# Reading a nanobody interface on ribosomal protein uL23

The target is the archaeal large ribosomal subunit protein uL23: MKNPHDVIVHPLITEKTVATMERDNILTFIVTMESNKQDIYNAVEELYEVEVEKVSTTVLSSGKKKAYVKLKEEYPADEVATKIGVF

The starting binder is a nanobody: QVQLQESGGGLVQPGGSLRLSCAASGFSSRIYFMYWVRQAPGEGREWVSVISLYNGRTYYADSVKGRFTIARDNVKNTLYLLMDSLKSDDTAVYYCAALEIDDALNTYFIHWGQGTQVTVSS

The two are predicted to dock like this:
Amino acid sequence: MKNPHDVIVHPLITEKTVATMERDNILTFIVTMESNKQDIYNAVEELYEVEVEKVSTTVLSSGKKKAYVKLKEEYPADEVATKIGVF
Amino acid sequence: QVQLQESGGGLVQPGGSLRLSCAASGFSSRIYFMYWVRQAPGEGREWVSVISLYNGRTYYADSVKGRFTIARDNVKNTLYLLMDSLKSDDTAVYYCAALEIDDALNTYFIHWGQGTQVTVSS
Repeated sequence: MKNPHDVIVHPLITEKTVATMERDNILTFIVTMESNKQDIYNAVEELYEVEVEKVSTTVLSSGKKKAYVKLKEEYPADEVATKIGVF
Repeated sequence: QVQLQESGGGLVQPGGSLRLSCAASGFSSRIYFMYWVRQAPGEGREWVSVISLYNGRTYYADSVKGRFTIARDNVKNTLYLLMDSLKSDDTAVYYCAALEIDDALNTYFIHWGQGTQVTVSS
């Protein structure tokens, strides 16, 4: 099922991800293992009403999938992060 | 331990103004964001405004943009919300919140104040 809430598990908020948000306009999420880049692309655009430039993923040693979601320049990532709810 | 205490709420007529304060103690350098969040009776929490302690930028919910201003006094460790052009829809309990990042555990948690009531009615 490709409901956006079945793709995005939660945001990943660390000092490193805050830095990349500011530096590179990237939001970082933990996503479901069965999600592909297009699922993540669509879920983020739908949930947060933004345009995504690029999605990258990696599988962590814990077995979780991490997604780096670069937003288009028109959508500052730190502003959009406030739309994820109270961080 | 971070402790947050809001004040400045009260009863005000539509079109009026209030300044909310949030006194902070036990503050650490690991606090990256501070927020105003409100909750009307029978409704969920709604974020109102956020200030980044990382870069100083401020953000507002569309419902308050242009009417509310978030500000911080680093000397007093006090967060403010300046509310102008108040409407009945602004009636809520207003909470101050602070986001602390725990890099050692790769997690974060949010410290909450107890809230202050704002009532806008004629």

The site combines a largely hydrophobic surface (target Ile13, Val18, Met21, Val86 and Phe87) with Thr82 and the acidic Glu15, Glu22, Asp78 and Glu79. The nanobody meets it with all three binding loops (CDRs) and part of its framework. Numbering is sequential along each chain, with no antibody scheme applied.

All structures and outcomes here are computed predictions, not laboratory measurements. Each variant is built on and compared with the current lead, initially the starting binder.

## 1. What does p.Phe33Asn + p.Tyr54Phe + p.Ile110Trp do?

Binder Phe33 (CDR1) rests on target Val18 and Phe87, Tyr54 (CDR2) on target Val18 and Glu22, and Ile110 (CDR3) on target Val86. Predicted affinity falls. No reliable pose emerges, so contacts cannot identify the culprit.

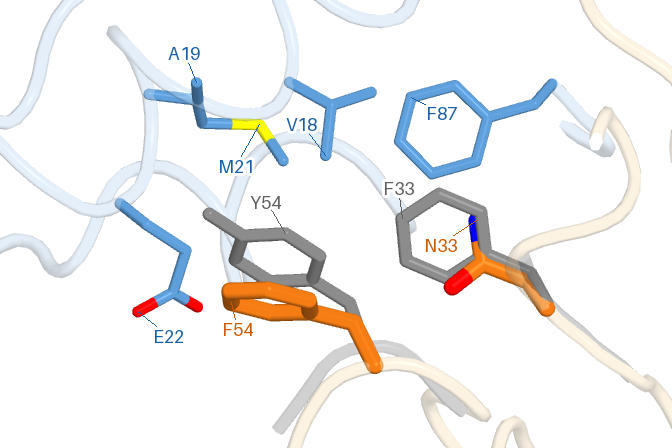
Mutations p.Tyr54Phe and p.Phe33Asn are overlaid on the earlier pose near target Val18, Glu22 and Phe87, with old side chains gray, new ones orange and target residues blue. Each close-up shows one of several predicted models, with close polar atoms joined by dashes; the text follows the consensus of the predictions, so the two can differ.

## 2. How does p.Tyr108Leu fare?

In CDR3, Tyr108 lies against target Ile13. The mutation is expected to hurt, and the binder's placement becomes uncertain. Leucine is also hydrophobic, which suggests that the broad aromatic ring matters.

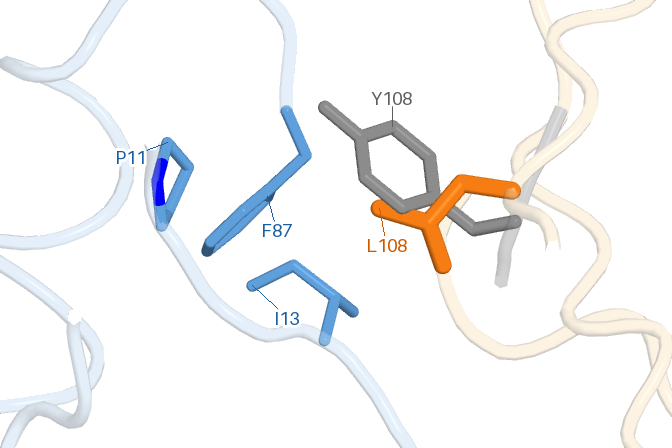
Mutation p.Tyr108Leu is overlaid on the earlier pose near target Pro11, Ile13 and Phe87.

## 3. What comes of p.Ser52Ile?

Ser52, in CDR2, has no stable target contact. Predicted affinity rises, and this variant becomes the current lead. Ile52 reaches target Asp78 and Thr82, while binder Leu99 and Tyr108 gain contact with target Gly85. The larger, branched side chain probably fills space that serine leaves empty.

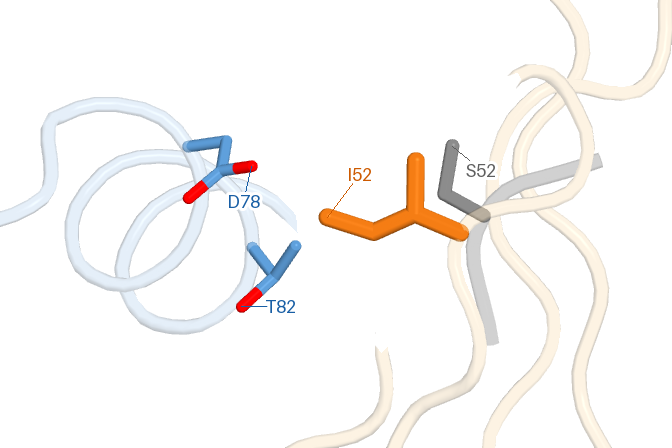
Mutation p.Ser52Ile appears beside target Asp78 and Thr82.

## 4. What happens with p.Asn55Gly?

CDR2's Asn55 hydrogen-bonds to target Glu22. Glycine is predicted to diminish binding. It makes no lasting contact, and other contacts with target Val18, Gly85 and Val86 disappear, perhaps because a more flexible loop seats the binder less well.

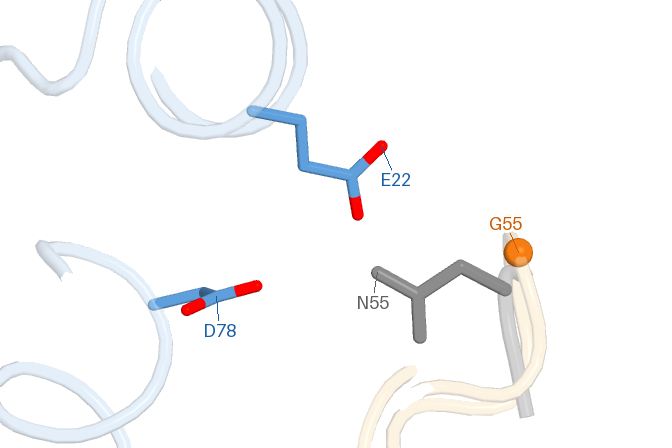
Mutation p.Asn55Gly is shown with target Glu22 and Asp78.

## 5. What follows from p.Ser28Thr + p.Asn106Glu + p.Tyr108Phe?

Binder Ser28 is off the interface, Asn106 grazes target Leu12 and Thr14, and Tyr108 meets target Ile13 and Gly85. Predicted affinity holds about level, so the current lead stays. Phe108 keeps both contacts, suggesting that the hydroxyl is dispensable. Glu106 settles against its target neighbors, while binder Asn55 loses its hydrogen bond.

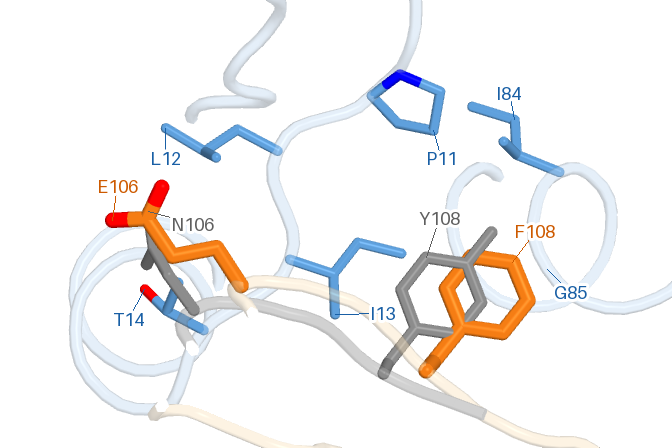
Mutations p.Tyr108Phe and p.Asn106Glu appear with target Leu12, Ile13, Thr14 and Gly85.

## 6. How does p.Tyr35Met + p.Leu105Arg + p.Asn106Glu fare?

CDR1's Tyr35 touches target Thr82 and Val86 and hydrogen-bonds to the Thr82 backbone. In CDR3, Leu105 has no stable contact and Asn106 skims target Leu12 and Thr14. The set is predicted to boost binding and joins Ile52 in the current lead.

Met35 touches only target Val86, and Arg105 and Glu106 add no firm contacts. Framework Trp47 gains target Glu79 and a hydrogen bond to Thr82, and binder Tyr32 reaches target Met21, although Ile52 loosens its packing. The binder may be reseating itself, but no single mutation can be credited.

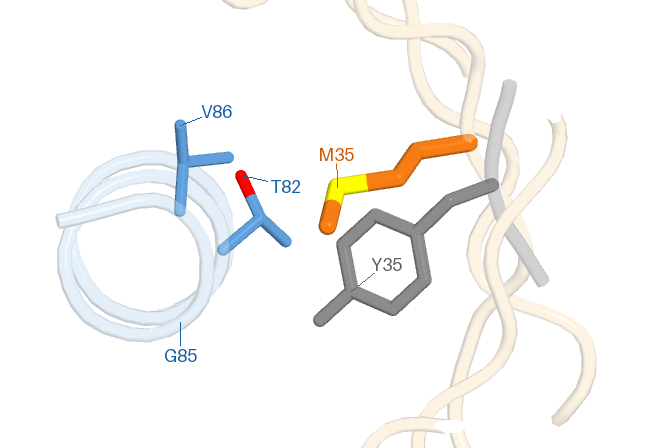
Mutation p.Tyr35Met sits near target Thr82, Gly85 and Val86.

## 7. What does p.Tyr32Trp + p.Tyr59His + p.Tyr108Leu do?

Binder Tyr32 covers target Val18 and Met21, and Tyr108 covers target Pro11 and Ile13. CDR2's Tyr59 lies along target Pro76, Asp78 and Glu79, hydrogen-bonding to Asp78. Predicted affinity falls. Trp32 adds target Ile13 and Ala81, but His59 retains only Glu79 and Leu108 only Ile13. Those losses plausibly outweigh the extra packing.

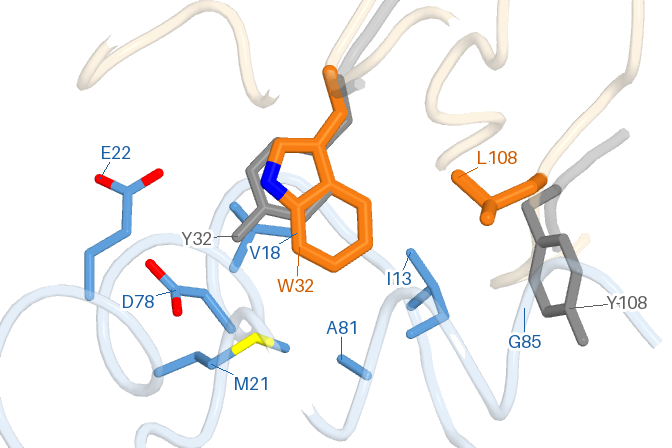
Mutations p.Tyr32Trp and p.Tyr108Leu appear with target Ile13, Val18, Met21 and Ala81.

## 8. What is the effect of p.Phe33His?

Binder Phe33 now leans on target Thr82. The swap is predicted to be very damaging. His33 keeps that contact, but binder Trp47 loses target Glu79 and its bond to Thr82, and binder Asp103 nears the like charge of target Glu15. A smaller, polar ring may support this interface poorly.

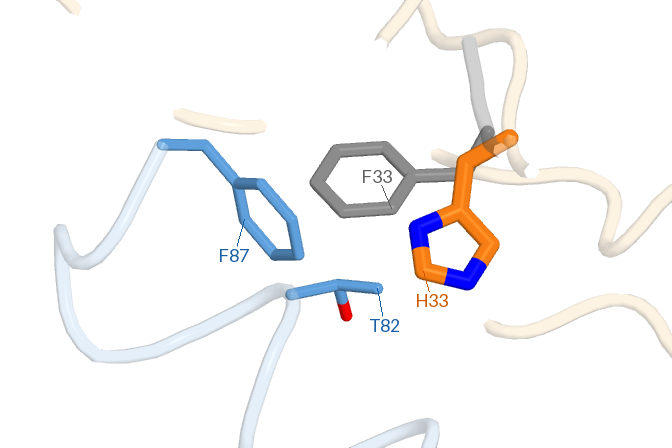
Mutation p.Phe33His is shown beside target Thr82 and Phe87.

## 9. What comes of p.Ile52Leu + p.Asn55Tyr + p.Tyr59Asn?

Within CDR2, Ile52 brushes target Glu22, Asp78 and Thr82, while Asn55 bonds to Glu22 and Tyr59 to Asp78. Predicted affinity falls sharply. Losing both hydrogen bonds could contribute, but there is no trustworthy pose to check.

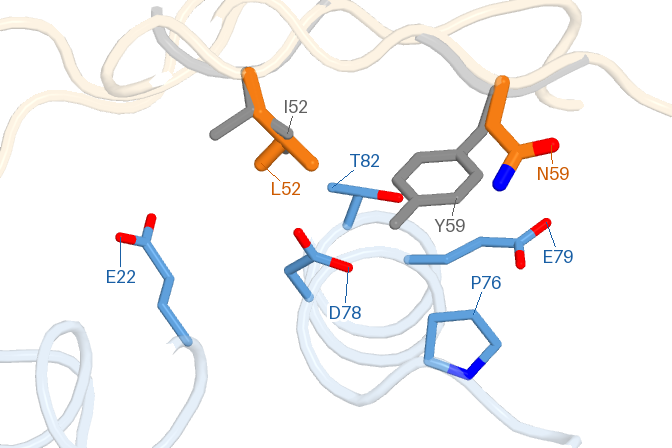
Mutations p.Tyr59Asn and p.Ile52Leu are overlaid on the earlier pose near target Pro76, Asp78 and Thr82.

## 10. What happens with p.Tyr32Leu + p.Tyr59His + p.Tyr108Arg?

These binder tyrosines cover, respectively, target Val18 and Met21, the Asp78 patch, and Pro11 and Ile13. Replacing them is expected to hurt badly. The modelled complex is too uncertain to explain why, though arginine seems ill suited to hydrophobic neighbors.

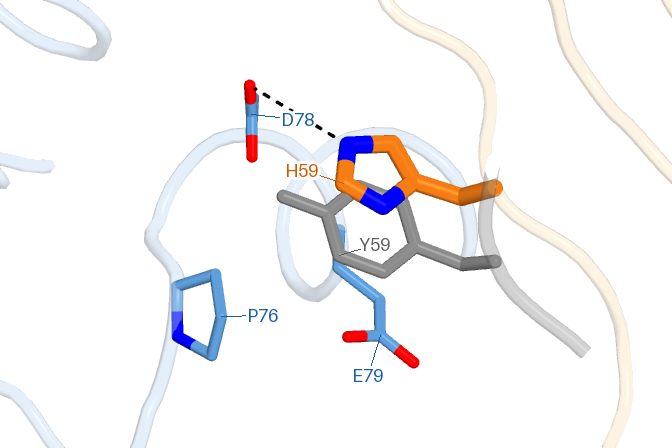
Mutation p.Tyr59His appears with target Pro76, Asp78 and Glu79.

## 11. How does p.Asp103Gly fare?

CDR3's Asp103 touches target Glu15, a fellow acid, and hydrogen-bonds to its backbone. Predicted affinity falls. Gly103 has no stable contact, and binder Tyr54 stops packing against Glu15. The backbone bond is apparently worth more than any relief from charge repulsion.

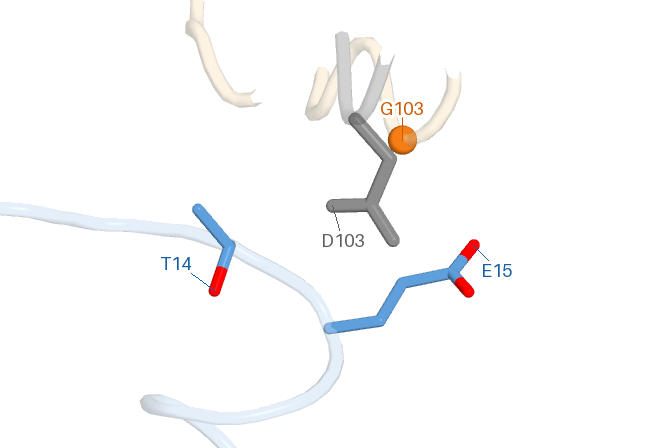
Mutation p.Asp103Gly sits near target Thr14 and Glu15.

## 12. What follows from p.Met35Tyr + p.Ile52Ser + p.Glu106Gly?

Binder Met35 touches target Val86, while Ile52 only grazes target Glu22, Asp78 and Thr82, and Glu106 target Leu12 and Thr14. The combination is predicted to diminish binding greatly. Tyr35 regains target Thr82 and Gly106 forms a backbone hydrogen bond with target Ile13, but Ser52 sits idle. Binder Phe33 loses its packing and Trp47 its bond at Thr82, so the two reversions may undo the earlier reseating.

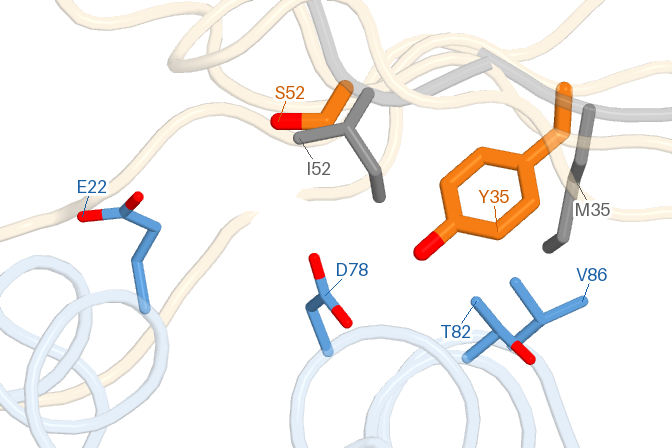
Mutations p.Met35Tyr and p.Ile52Ser appear with target Glu22, Asp78, Thr82 and Val86.

## 13. What does p.Tyr59Phe do?

This removes only the hydroxyl through which binder Tyr59 bonds to target Asp78. Predicted affinity falls steeply. Phe59 keeps target Glu79 but loses Pro76 and Asp78, and binder Trp47 loses its bond to target Thr82. The hydroxyl probably anchors the ring and its surroundings.

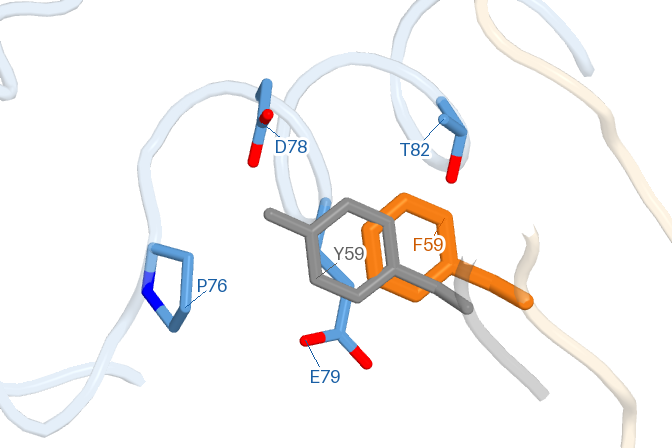
Mutation p.Tyr59Phe is shown with target Pro76, Asp78, Glu79 and Thr82.

## 14. What comes of p.Tyr32Gly + p.Asn55Arg + p.Tyr108Phe?

Binder Tyr32 meets target Val18 and Met21, Asn55 bonds to target Glu22, and Tyr108 meets target Pro11 and Ile13. The trio is predicted to be severely damaging and yields no dependable pose. Since Phe108 appears tolerated in variant 5, the other two mutations are likelier causes.

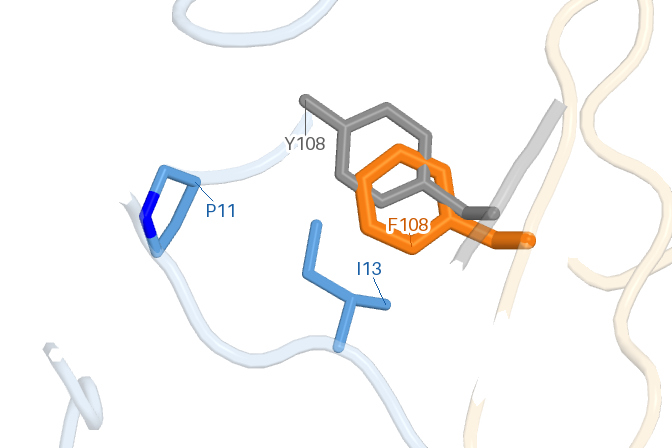
Mutation p.Tyr108Phe is overlaid on the earlier pose beside target Pro11 and Ile13.

## 15. What is the effect of p.Asn55Asp?

Binder Asn55 donates a hydrogen bond to target Glu22. Predicted affinity falls a long way. Asp55 is similar in shape but cannot donate that bond, and it places a negative charge beside Glu22. Repulsion would explain why it fares worse against its lead than glycine does.

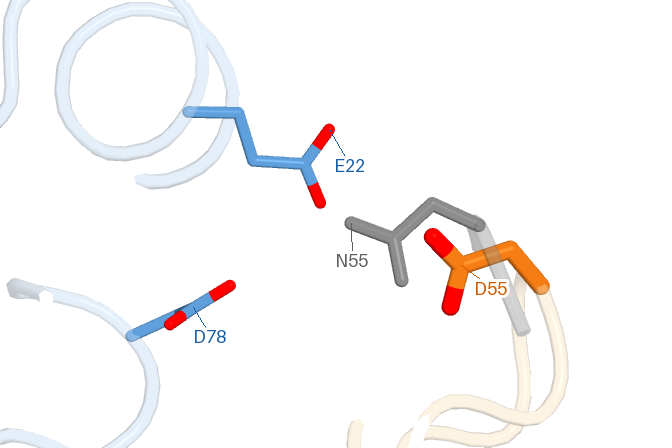
Mutation p.Asn55Asp sits near target Glu22 and Asp78.

## 16. What happens with p.Asp103Leu?

Binder Asp103 both packs against target Glu15 and bonds to its backbone. Leucine is expected to hurt greatly. It preserves the packing without the bond, and binder Tyr54 lets go of Glu15. Together with the glycine result, this suggests that the position needs a hydrogen-bond acceptor.

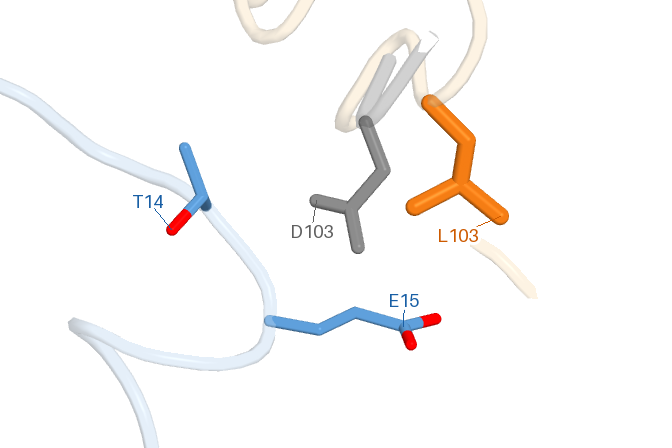
Mutation p.Asp103Leu appears beside target Thr14 and Glu15.

## 17. How does p.Tyr54Ser + p.Ala104Glu + p.Tyr108Phe fare?

Binder Tyr54 touches target Glu15 and Val18, bonding to the former, Ala104 has no stable contact, and Tyr108 covers target Pro11 and Ile13. The set is predicted to be tolerated, without displacing the current lead. Ser54 bonds to target Glu22 instead, possibly compensating for the lost ring. Glu104 stays clear, and Phe108 keeps both contacts.

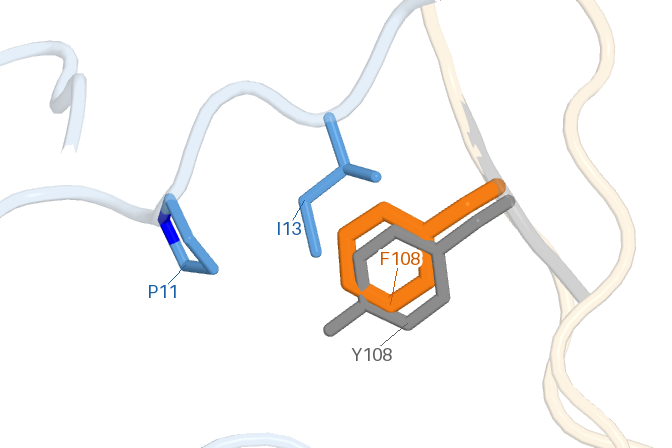
Mutation p.Tyr108Phe is shown with target Pro11 and Ile13.

## 18. What does p.Tyr59Ile + p.Leu99Gln + p.Tyr108Phe do?

Binder Tyr59 holds the target's Asp78 patch, while CDR3's Leu99 and Tyr108 share target Ile13, with Tyr108 also on Pro11. Predicted affinity falls heavily. Ile59 keeps only target Glu79, Gln99 shifts to target Val86, and Phe108 loses Pro11. Given variant 13, the missing Tyr59 hydroxyl could be enough to explain this.

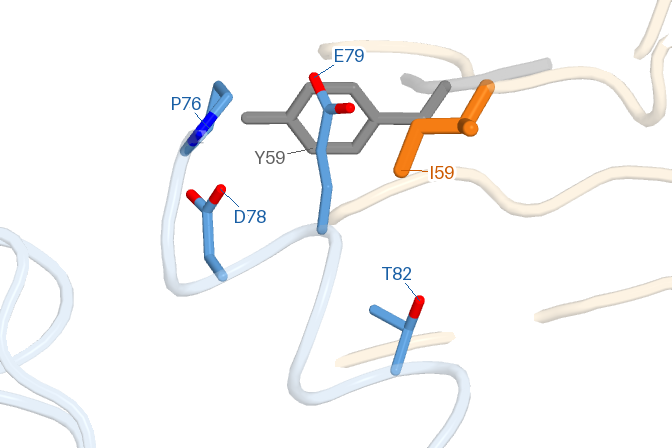
Mutation p.Tyr59Ile appears with target Pro76, Asp78, Glu79 and Thr82.

## What does this target want from a binder?

The best design is variant 6, carrying p.Tyr35Met + p.Ser52Ile + p.Leu105Arg + p.Asn106Glu: QVQLQESGGGLVQPGGSLRLSCAASGFSSRIYFMMWVRQAPGEGREWVSVIILYNGRTYYADSVKGRFTIARDNVKNTLYLLMDSLKSDDTAVYYCAALEIDDARETYFIHWGQGTQVTVSS

Its predicted binding is far better than the starting binder's, with moderate confidence in the modelled interface.

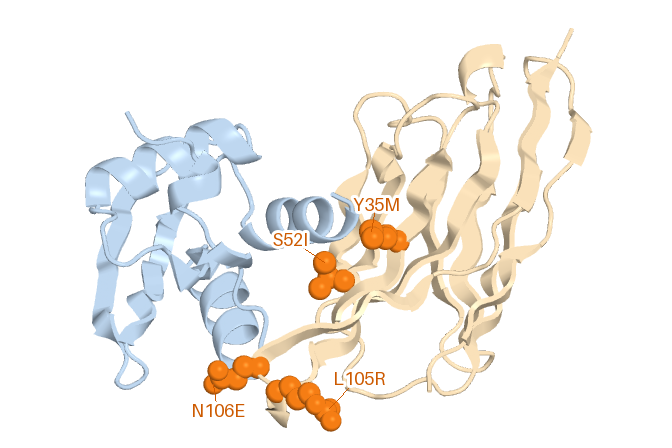
The final complex shows the target in pale blue, the binder in pale orange and side chains that differ from the start as orange spheres.

The predictions favor precise hydrogen bonds to the target's acidic residues: binder Tyr59 to Asp78, Asn55 to Glu22, and Asp103 to the Glu15 backbone. They also favor aromatic packing, with binder Phe33 against target Thr82, and tyrosine (or probably phenylalanine) at binder position 108 against target Pro11 and Ile13.

Isoleucine is preferred to serine at binder position 52, whereas Met35, Arg105 and Glu106 are supported only as a group. Framework Trp47's bond to target Thr82 looks worth preserving, since many poorer variants lose it. Binder positions 28, 54 and 104 seem more forgiving, though they are tested only in combinations.

The predictions disfavor an acid facing target Glu22, glycine in place of the binder's Asn55 or Asp103, histidine at its position 33, leucine at 103 or 108, and any tested replacement for Tyr59.